The target is the YokE-like PH domain-containing protein from Desulfitobacterium, possibly represented here by a single domain.

Target sequence: MQEQIDLIERSLLKGEKLLAVGASFPDPTEQVYVTDKRIIVQKIKGFNSTKKEIPLSAIGSVNKKFTLFHGGTLQIVASNDSATVEKIPLDVLQEVKRIIDELLNQPVQDDSVLQQAPLPEQITVNCPGCGATNIK

Starting minibinder sequence: NPPKSASFSLDFREKSSSGREITVKHFAYYSGGKPWYFWVQTLPKSDEEAAIAKRLRKEARKEAERLIEEVKNQ

Co-folded model of the target and the binder:
Amino acid sequence: MQEQIDLIERSLLKGEKLLAVGASFPDPTEQVYVTDKRIIVQKIKGFNSTKKEIPLSAIGSVNKKFTLFHGGTLQIVASNDSATVEKIPLDVLQEVKRIIDELLNQPVQDDSVLQQAPLPEQITVNCPGCGATNIK
Amino acid sequence: NPPKSASFSLDFREKSSSGREITVKHFAYYSGGKPWYFWVQTLPKSDEEAAIAKRLRKEARKEAERLIEEVKNQ
């Protein structure tokens, strides 16, 4: 995953900033990258990959959905194209949706159906300042 | 011996000279093999804010890597 992020960062235009990275879990075969110019969706199957790039100016809507079989899903609808990324951890999905909405100058929308028992083990660390584990 | 797994959510923040708060939310997921890192940051509006975001991202990543290494060594 880190090598893919590094490749994406090197491919950015001059002045373009990478603002968010999300992916499916536990197998990050579906990846979303949000920059201040576009959204990049990459899907990896074995040695093959597909990459779809959607300029922010072409986006009509971005939706988050939760279903039993597809998990947390980000759906991007554009004038000539669409893309989905499935099985994103819900907290990651919420933050990715939020930054996209901010880039599009729209209020943060709405609905998530929560209540997925997500991971075999989960530890949340919050720090009001610099990084740290909170409760140990 | 079951495979170890863990996830971490780290929230790093720093104010710029203008008083705007720059945030990086950094997620780390481990289910054996290579860990996965996701993050979302504040849209910077200046070179200073971009530098803050980049530094916070590196710091959050370093802490996430440390936490995962602890899980691997249990």

No binding measurements enter this account; every structure and every effect was predicted.

In trial 1, when p.Phe38Gln was put into the binder's third strand, predicted affinity held about level. Phenylalanine had rested against the target's Gly22, Ala23, Pro89 and Val92. Glutamine lost Pro89, kept the others and formed a hydrogen bond to the backbone of Ala23, while the pose shifted. The polar contact may have offset the loss of the ring. The starting sequence remained the working design.

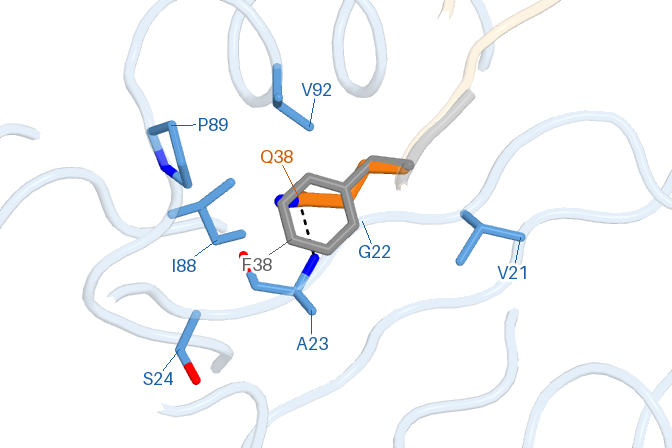
The p.Phe38Gln substitution near target Gly22, Ala23, Pro89 and Val92, with the old side chain gray, the new one orange and target residues blue. Only one of the repeated predictions is pictured each time, with dashes for its possible hydrogen bonds; the text follows the consensus of the predictions, so the two can differ.

Relative to the working design, p.Phe27Lys in trial 2 gave a far poorer predicted binder. Phe27, on the second strand, had lain across Asp91, Val92 and Glu95 of a target helix. Lysine formed a salt bridge with Asp91 but gave up the broader contact. Although this patch is acidic, covering it with a flat ring appeared to matter more than pairing with its charge. Phe27 was retained.

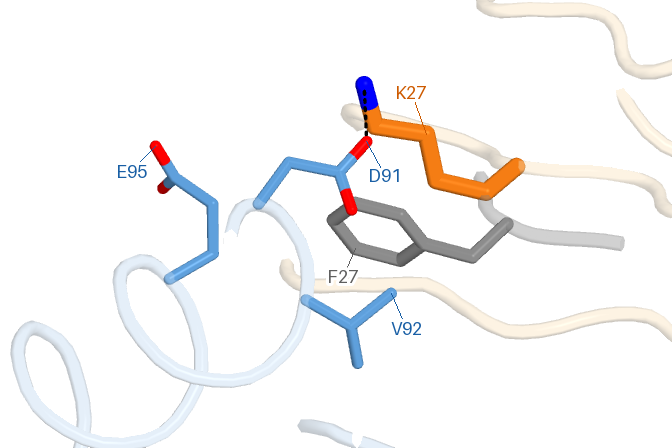
The p.Phe27Lys substitution beside target Asp91, Val92 and Glu95.

Modelled binding with p.Leu10Ile and p.Lys25Arg, in trial 3, worsened greatly. Ile10, on the first strand, only grazed target Thr133, and Arg25, on the second, preserved lysine's salt bridge with target Glu95. However, the pose shifted, and the binder's Phe38 lost target Ala23 and Pro89 while its Val40 lost Val96. Even conservative substitutions can apparently loosen packing elsewhere, though neither could be blamed individually. Both were discarded.

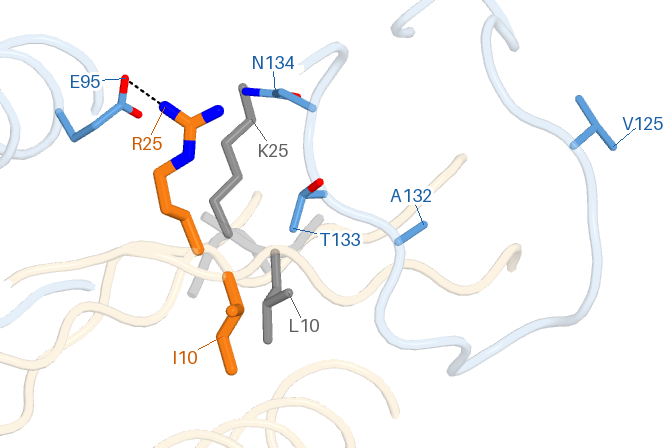
The p.Leu10Ile and p.Lys25Arg substitutions, with target Glu95, Val125 and Thr133.

When p.Leu67Ile entered the binder's helix in trial 4, predicted affinity fell. Leucine had brushed target Val125, whereas isoleucine had no lasting target contact, and the pose moved. So faint a contact hardly explained the decline. Isoleucine branches close to the backbone and generally suits helices less well, which may have contributed. Leu67 stayed.

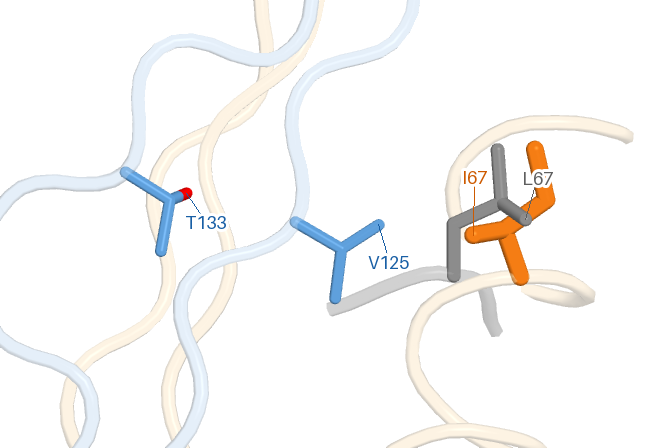
The p.Leu67Ile substitution near target Val125 and Thr133.

Trial 5 combined p.Ser5Glu and p.Ala6Arg on the first strand, and the result was a better predicted binder than the working design. Ser5 had just reached target Glu121, but neither new residue engaged the target consistently, and the binder's Phe38 lost its contact with Pro89. The contacts did not account for the gain, nor could it be assigned to either substitution. Both were carried into the working design.

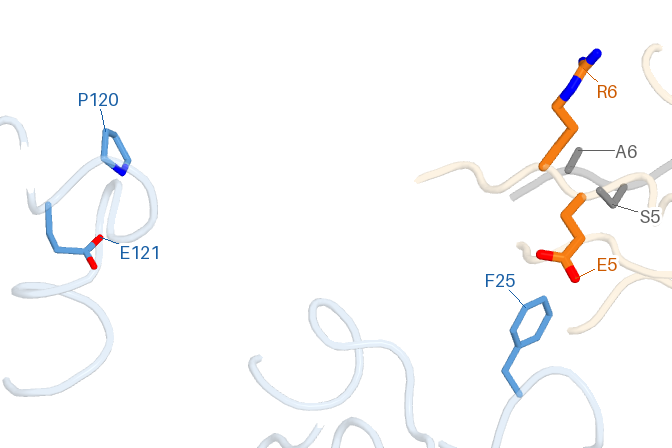
The p.Ser5Glu and p.Ala6Arg substitutions, with target Phe25, Pro120 and Glu121.

In trial 6, binding with p.Lys25Arg and p.Trp39Phe was predicted to worsen sharply. On the third strand, Phe39 kept tryptophan's contacts with target Leu18, Leu19, Ala20 and Val21, including the backbone hydrogen bond to Val21. Arg25, however, lost the salt bridge to target Glu95, the pose shifted, and binder Val40 again parted from Val96. Arginine's presence in both this setback and trial 3 cast suspicion on it without isolating its effect. Neither substitution was kept.

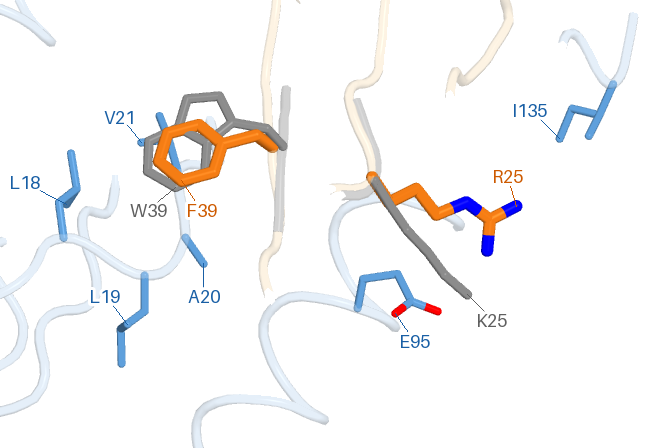
The p.Lys25Arg and p.Trp39Phe substitutions near target Glu95 and Leu18 to Val21, with the old binder laid onto the new pose.

With p.Phe38Tyr and p.Pro44Met put into the binder in trial 7, computed affinity dropped steeply. Tyr38 gained a hydrogen bond to the backbone of target Ser24 but lost Val21. Met44, in the loop after the third strand, kept proline's contact with target Lys17 and reached Leu19, which the neighboring binder Leu43 no longer touched. Removing a rigid proline may have unsettled the loop, although the pairing left the cause uncertain. The working design was unchanged.

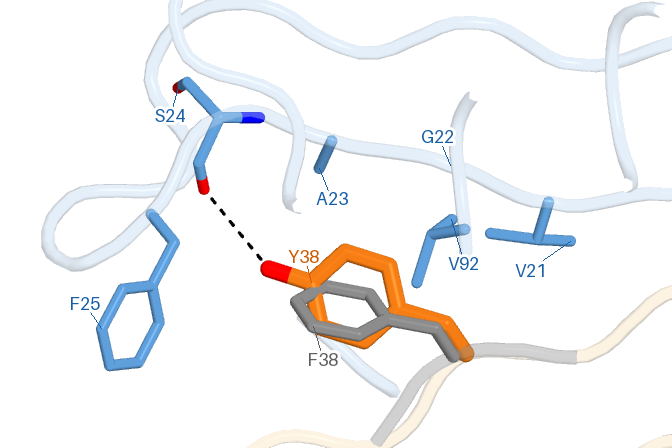
The p.Phe38Tyr substitution near target Val21 to Phe25 and Val92, with the old binder laid onto the new pose.

Relative to the working design, p.Phe27Met and p.Phe38Ile in trial 8 made a much poorer predicted binder. Met27 retained target Val92 but lost Asp91 and Glu95, while Ile38 retained Val21 and Val92 but lost Gly22 and Ala23. The pose shifted, and binder Val40 and Leu43 also lost contacts. Both replacements were hydrophobic, suggesting that shape and reach mattered beyond nonpolar character. The pair was dropped.

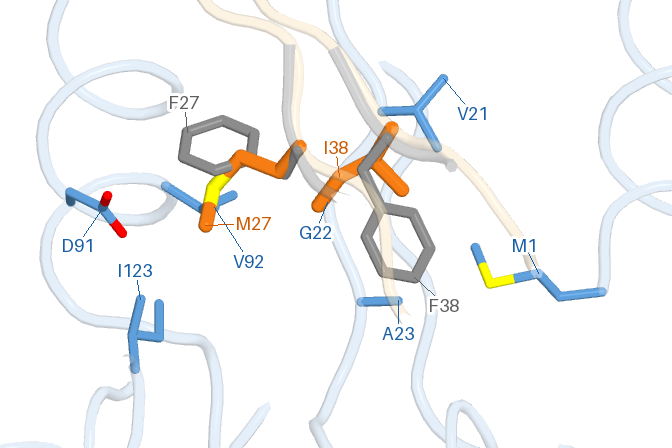
The p.Phe27Met and p.Phe38Ile substitutions near target Val21 to Ala23, Asp91 and Val92, with the old binder laid onto the new pose.

Predicted binding with p.Ser9Lys worsened in trial 9. Serine, on the first strand, had made no consistent target contact, whereas lysine reached Asp91 and formed a salt bridge as the pose shifted. An exposed ion pair may repay little of the cost of displacing water and restraining a long side chain. As in trial 2, a bridge to Asp91 brought no net benefit, and Ser9 remained.

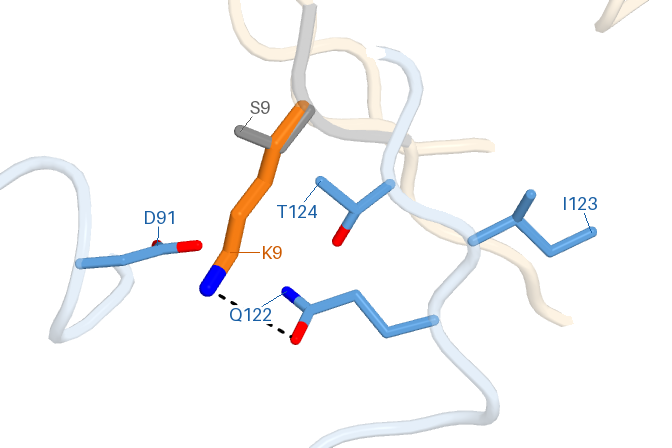
The p.Ser9Lys substitution near target Asp91 and Gln122 to Thr124, with the old binder laid onto the new pose.

When the binder received p.Trp39Phe and p.Glu65Lys in trial 10, its expected affinity fell. Phe39 preserved the backbone hydrogen bond to target Val21 but no longer reached Ala20. Position 65, on the binder's helix, had no stable target contact with either charge. The smaller ring may have covered the target strand less fully, though an indirect effect of the charge reversal could not be excluded. Neither was adopted.

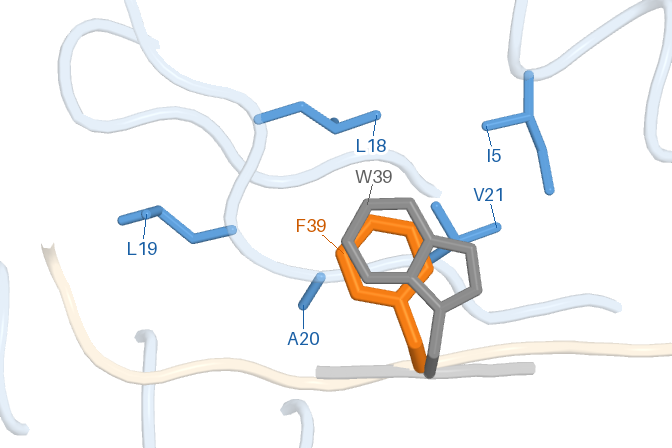
The p.Trp39Phe substitution beside target Leu18 to Val21, with the old binder laid onto the new pose.

In trial 11, p.Phe27Trp and p.Trp39Arg yielded a far poorer predicted binder than the working design. Trp27 kept phenylalanine's contacts and added a hydrogen bond to target Asp91. Arg39 stayed paired with target Val21 but abandoned Leu18, Leu19 and Ala20. It formed a salt bridge with target Glu9, while binder Arg57 lost its own bridge to that residue and the pose shifted. Trading nonpolar coverage for a borrowed ion pair was a plausible cause, but the bulkier Trp27 may also have contributed. Both were set aside.

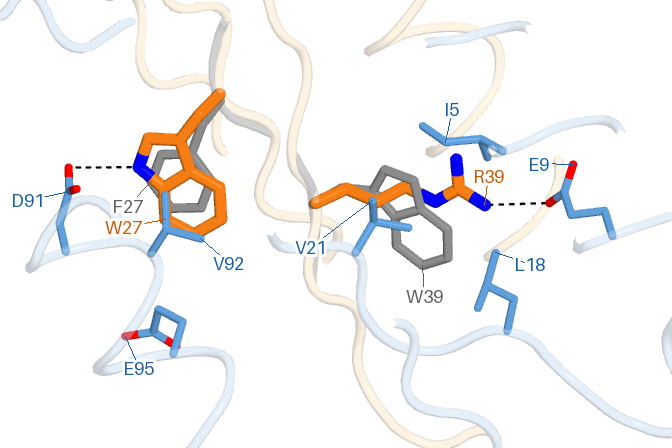
The p.Phe27Trp and p.Trp39Arg substitutions near target Glu9, Val21, Asp91 and Glu95, with the old binder laid onto the new pose.

Modelled binding with p.Phe12Tyr held in trial 12. Neither ring at this first-strand position made a persistent target contact in this comparison, so the added hydroxyl presumably had little to gain or disturb. The working design kept Phe12.

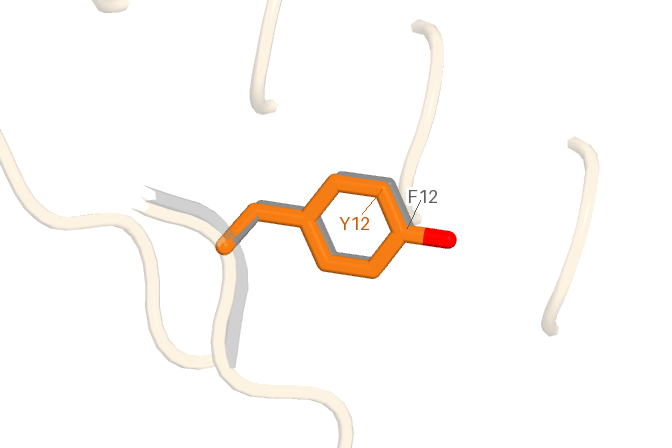
The p.Phe12Tyr substitution, with the old binder laid onto the new pose and no target residue close enough to draw.

When p.Phe12Tyr was introduced together with p.Gly32Asp in trial 13, predicted affinity rose. The pose shifted, but neither position held a regular target contact before or after. Since Tyr12 alone had changed little, the gain pointed to Asp32 or to the combination. Aspartate might have restrained the loop between the binder's second and third strands, but the contacts offered no explanation. Both substitutions joined the working design.

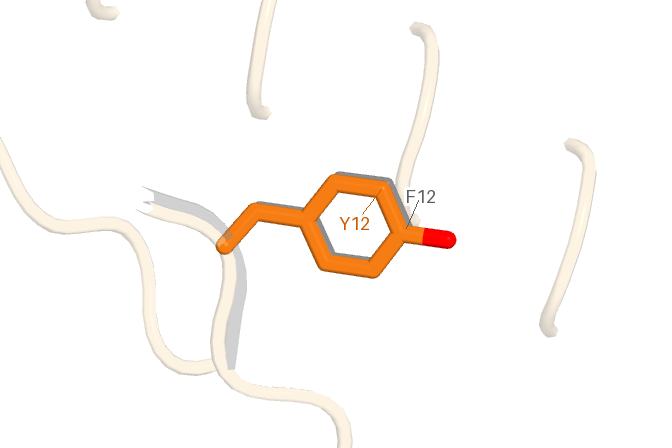
The p.Phe12Tyr substitution in trial 13, with the old binder laid onto the new pose and no target residue close enough to draw.

Compared with this working design, p.Glu21Val and p.Arg61Leu in trial 14 produced a poorer predicted binder. Position 21, on the second strand, stayed clear of the target. Arg61, on the helix, had formed a hydrogen bond with target Gln2, which leucine could only graze, and the pose moved. The loss of that bond was a possible cause, though Val21 was not tested separately. The pair was discarded.

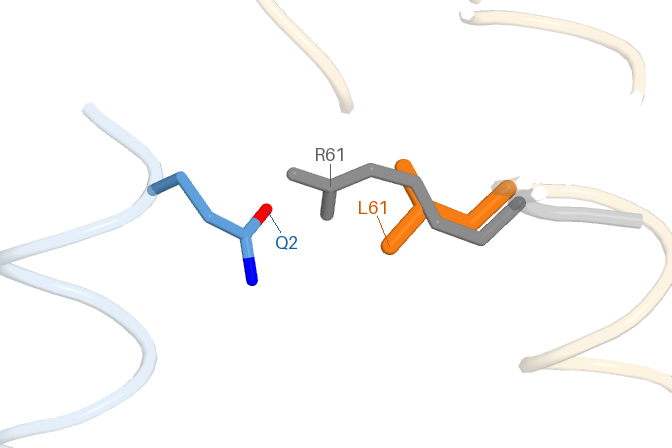
The p.Arg61Leu substitution beside target Gln2.

Binding with p.Asp11Glu and p.Phe27Leu, in trial 15, was computed to worsen greatly. Position 11, on the first strand, had no sustained target contact. Leu27 still met target Asp91 and Val92 but fell short of Glu95. In the shifted pose, binder Val40 lost Val96, and binder Trp36 lost Met1 and its hydrogen bond to Pro26. The result again suggested a need for the ring at position 27, although Glu11 was a confounding change. Neither was retained.

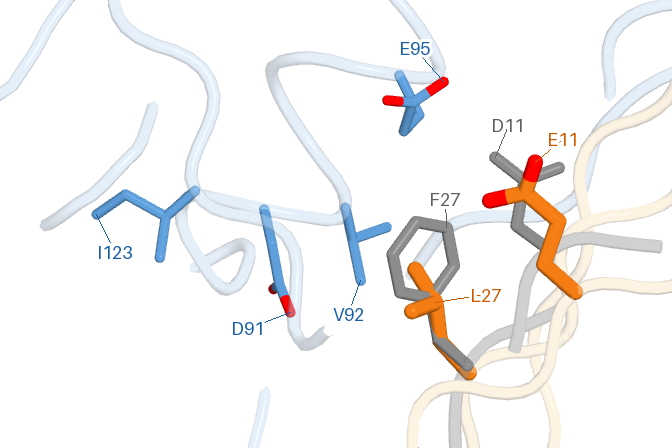
The p.Asp11Glu and p.Phe27Leu substitutions, with target Asp91, Val92, Glu95 and Ile123.

When p.Trp36Glu was placed in the third strand in trial 16, predicted affinity rose. Tryptophan had touched target Met1, Phe25 and Pro28 and formed a hydrogen bond to the backbone of Pro26. Glutamate kept Phe25 and Pro28 and bonded instead to the backbone of Met1. The pose adjusted, bringing binder Leu43 against target Asp36. A slimmer side chain able to accept a hydrogen bond at the target's amino terminus seemingly fitted better than the large ring. The working design took on Glu36.

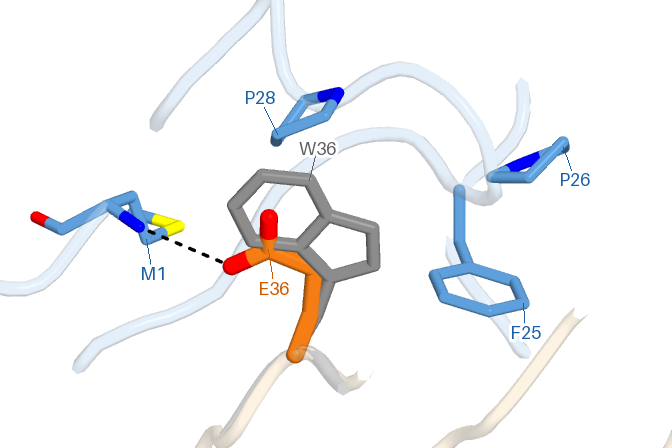
The p.Trp36Glu substitution among target Met1, Phe25, Pro26 and Pro28.

Relative to the working design, p.Phe38Tyr alone, in trial 17, made a roughly equivalent predicted binder. Tyrosine kept target Gly22, Ala23 and Val92, lost Met1 and Val21, and gained Pro89 and a hydrogen bond to the backbone of Ser24. These exchanges apparently balanced. This made p.Pro44Met the likelier source of the decline in trial 7, although the background sequence had since changed. Phe38 stayed.

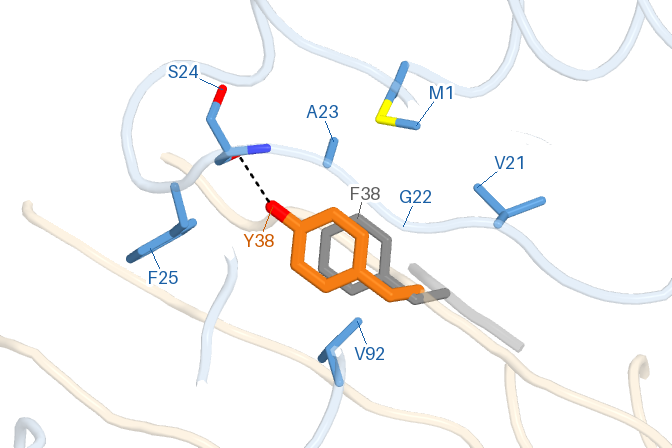
The p.Phe38Tyr substitution near target Met1, Val21 to Phe25 and Val92.

Predicted binding with p.Phe27Glu worsened in trial 18. Glutamate kept target Val92 but lost the ring's packing against Asp91 and Glu95, and it placed a negative charge close to Asp91. As the pose shifted, binder Tyr29 lost its hydrogen bond to Asp91. Repulsion may have contributed, but lysine had also fared badly here, so loss of the ring was the more consistent explanation. The substitution was not adopted.

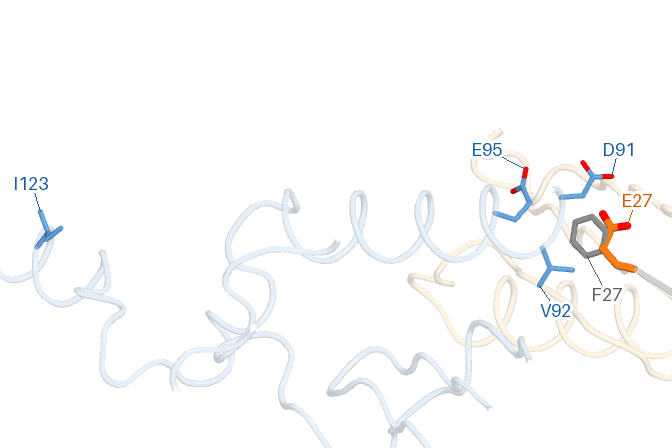
The p.Phe27Glu substitution beside target Asp91, Val92 and Glu95.

The best design overall was that of trial 16, carrying p.Ser5Glu, p.Ala6Arg, p.Phe12Tyr, p.Gly32Asp and p.Trp36Glu. It was predicted to bind far better than the starting design, and its interface was modelled with confidence.

Final sequence: NPPKERSFSLDYREKSSSGREITVKHFAYYSDGKPEYFWVQTLPKSDEEAAIAKRLRKEARKEAERLIEEVKNQ

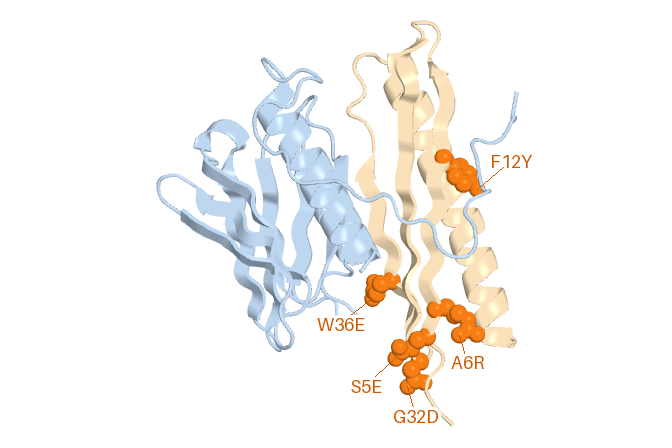
The final complex, with the target pale blue, the binder pale orange and side chains that differ from the start shown as orange spheres.

Overall, the predictions favored a binder whose third strand paired with a target strand, through backbone hydrogen bonds from Trp39 to target Val21 and from Gln41 to target Leu19. They favored tryptophan at position 39 to cover target Leu18 to Val21, and phenylalanine at position 27 across the target helix at Asp91, Val92 and Glu95. Binder Val40, never varied, supplied nonpolar contact with target Ala20, Val96 and Ile99. Position 38 accepted phenylalanine, tyrosine or glutamine, each reaching target Gly22, Ala23 and Val92, while position 36 did better with glutamate than tryptophan.

Around this center, the favored design kept polar links from binder Lys25 to target Glu95, Tyr29 to Asp91, Arg57 to Glu9 and Arg61 to Gln2. In the final model, its Ser9 also paired with the backbone of target Val125, and its Tyr12 touched Gly131. The predictions weighed against replacing Phe27, adding lysines that reached Asp91, or putting isoleucine at position 67. Less certainly, because the substitutions came in pairs, they discouraged arginine at position 25 and the loss of Trp39, Pro44 or Arg61. They favored keeping the broad nonpolar contacts intact while exploring peripheral positions such as 5, 6 and 32, where gains came without an evident new target contact.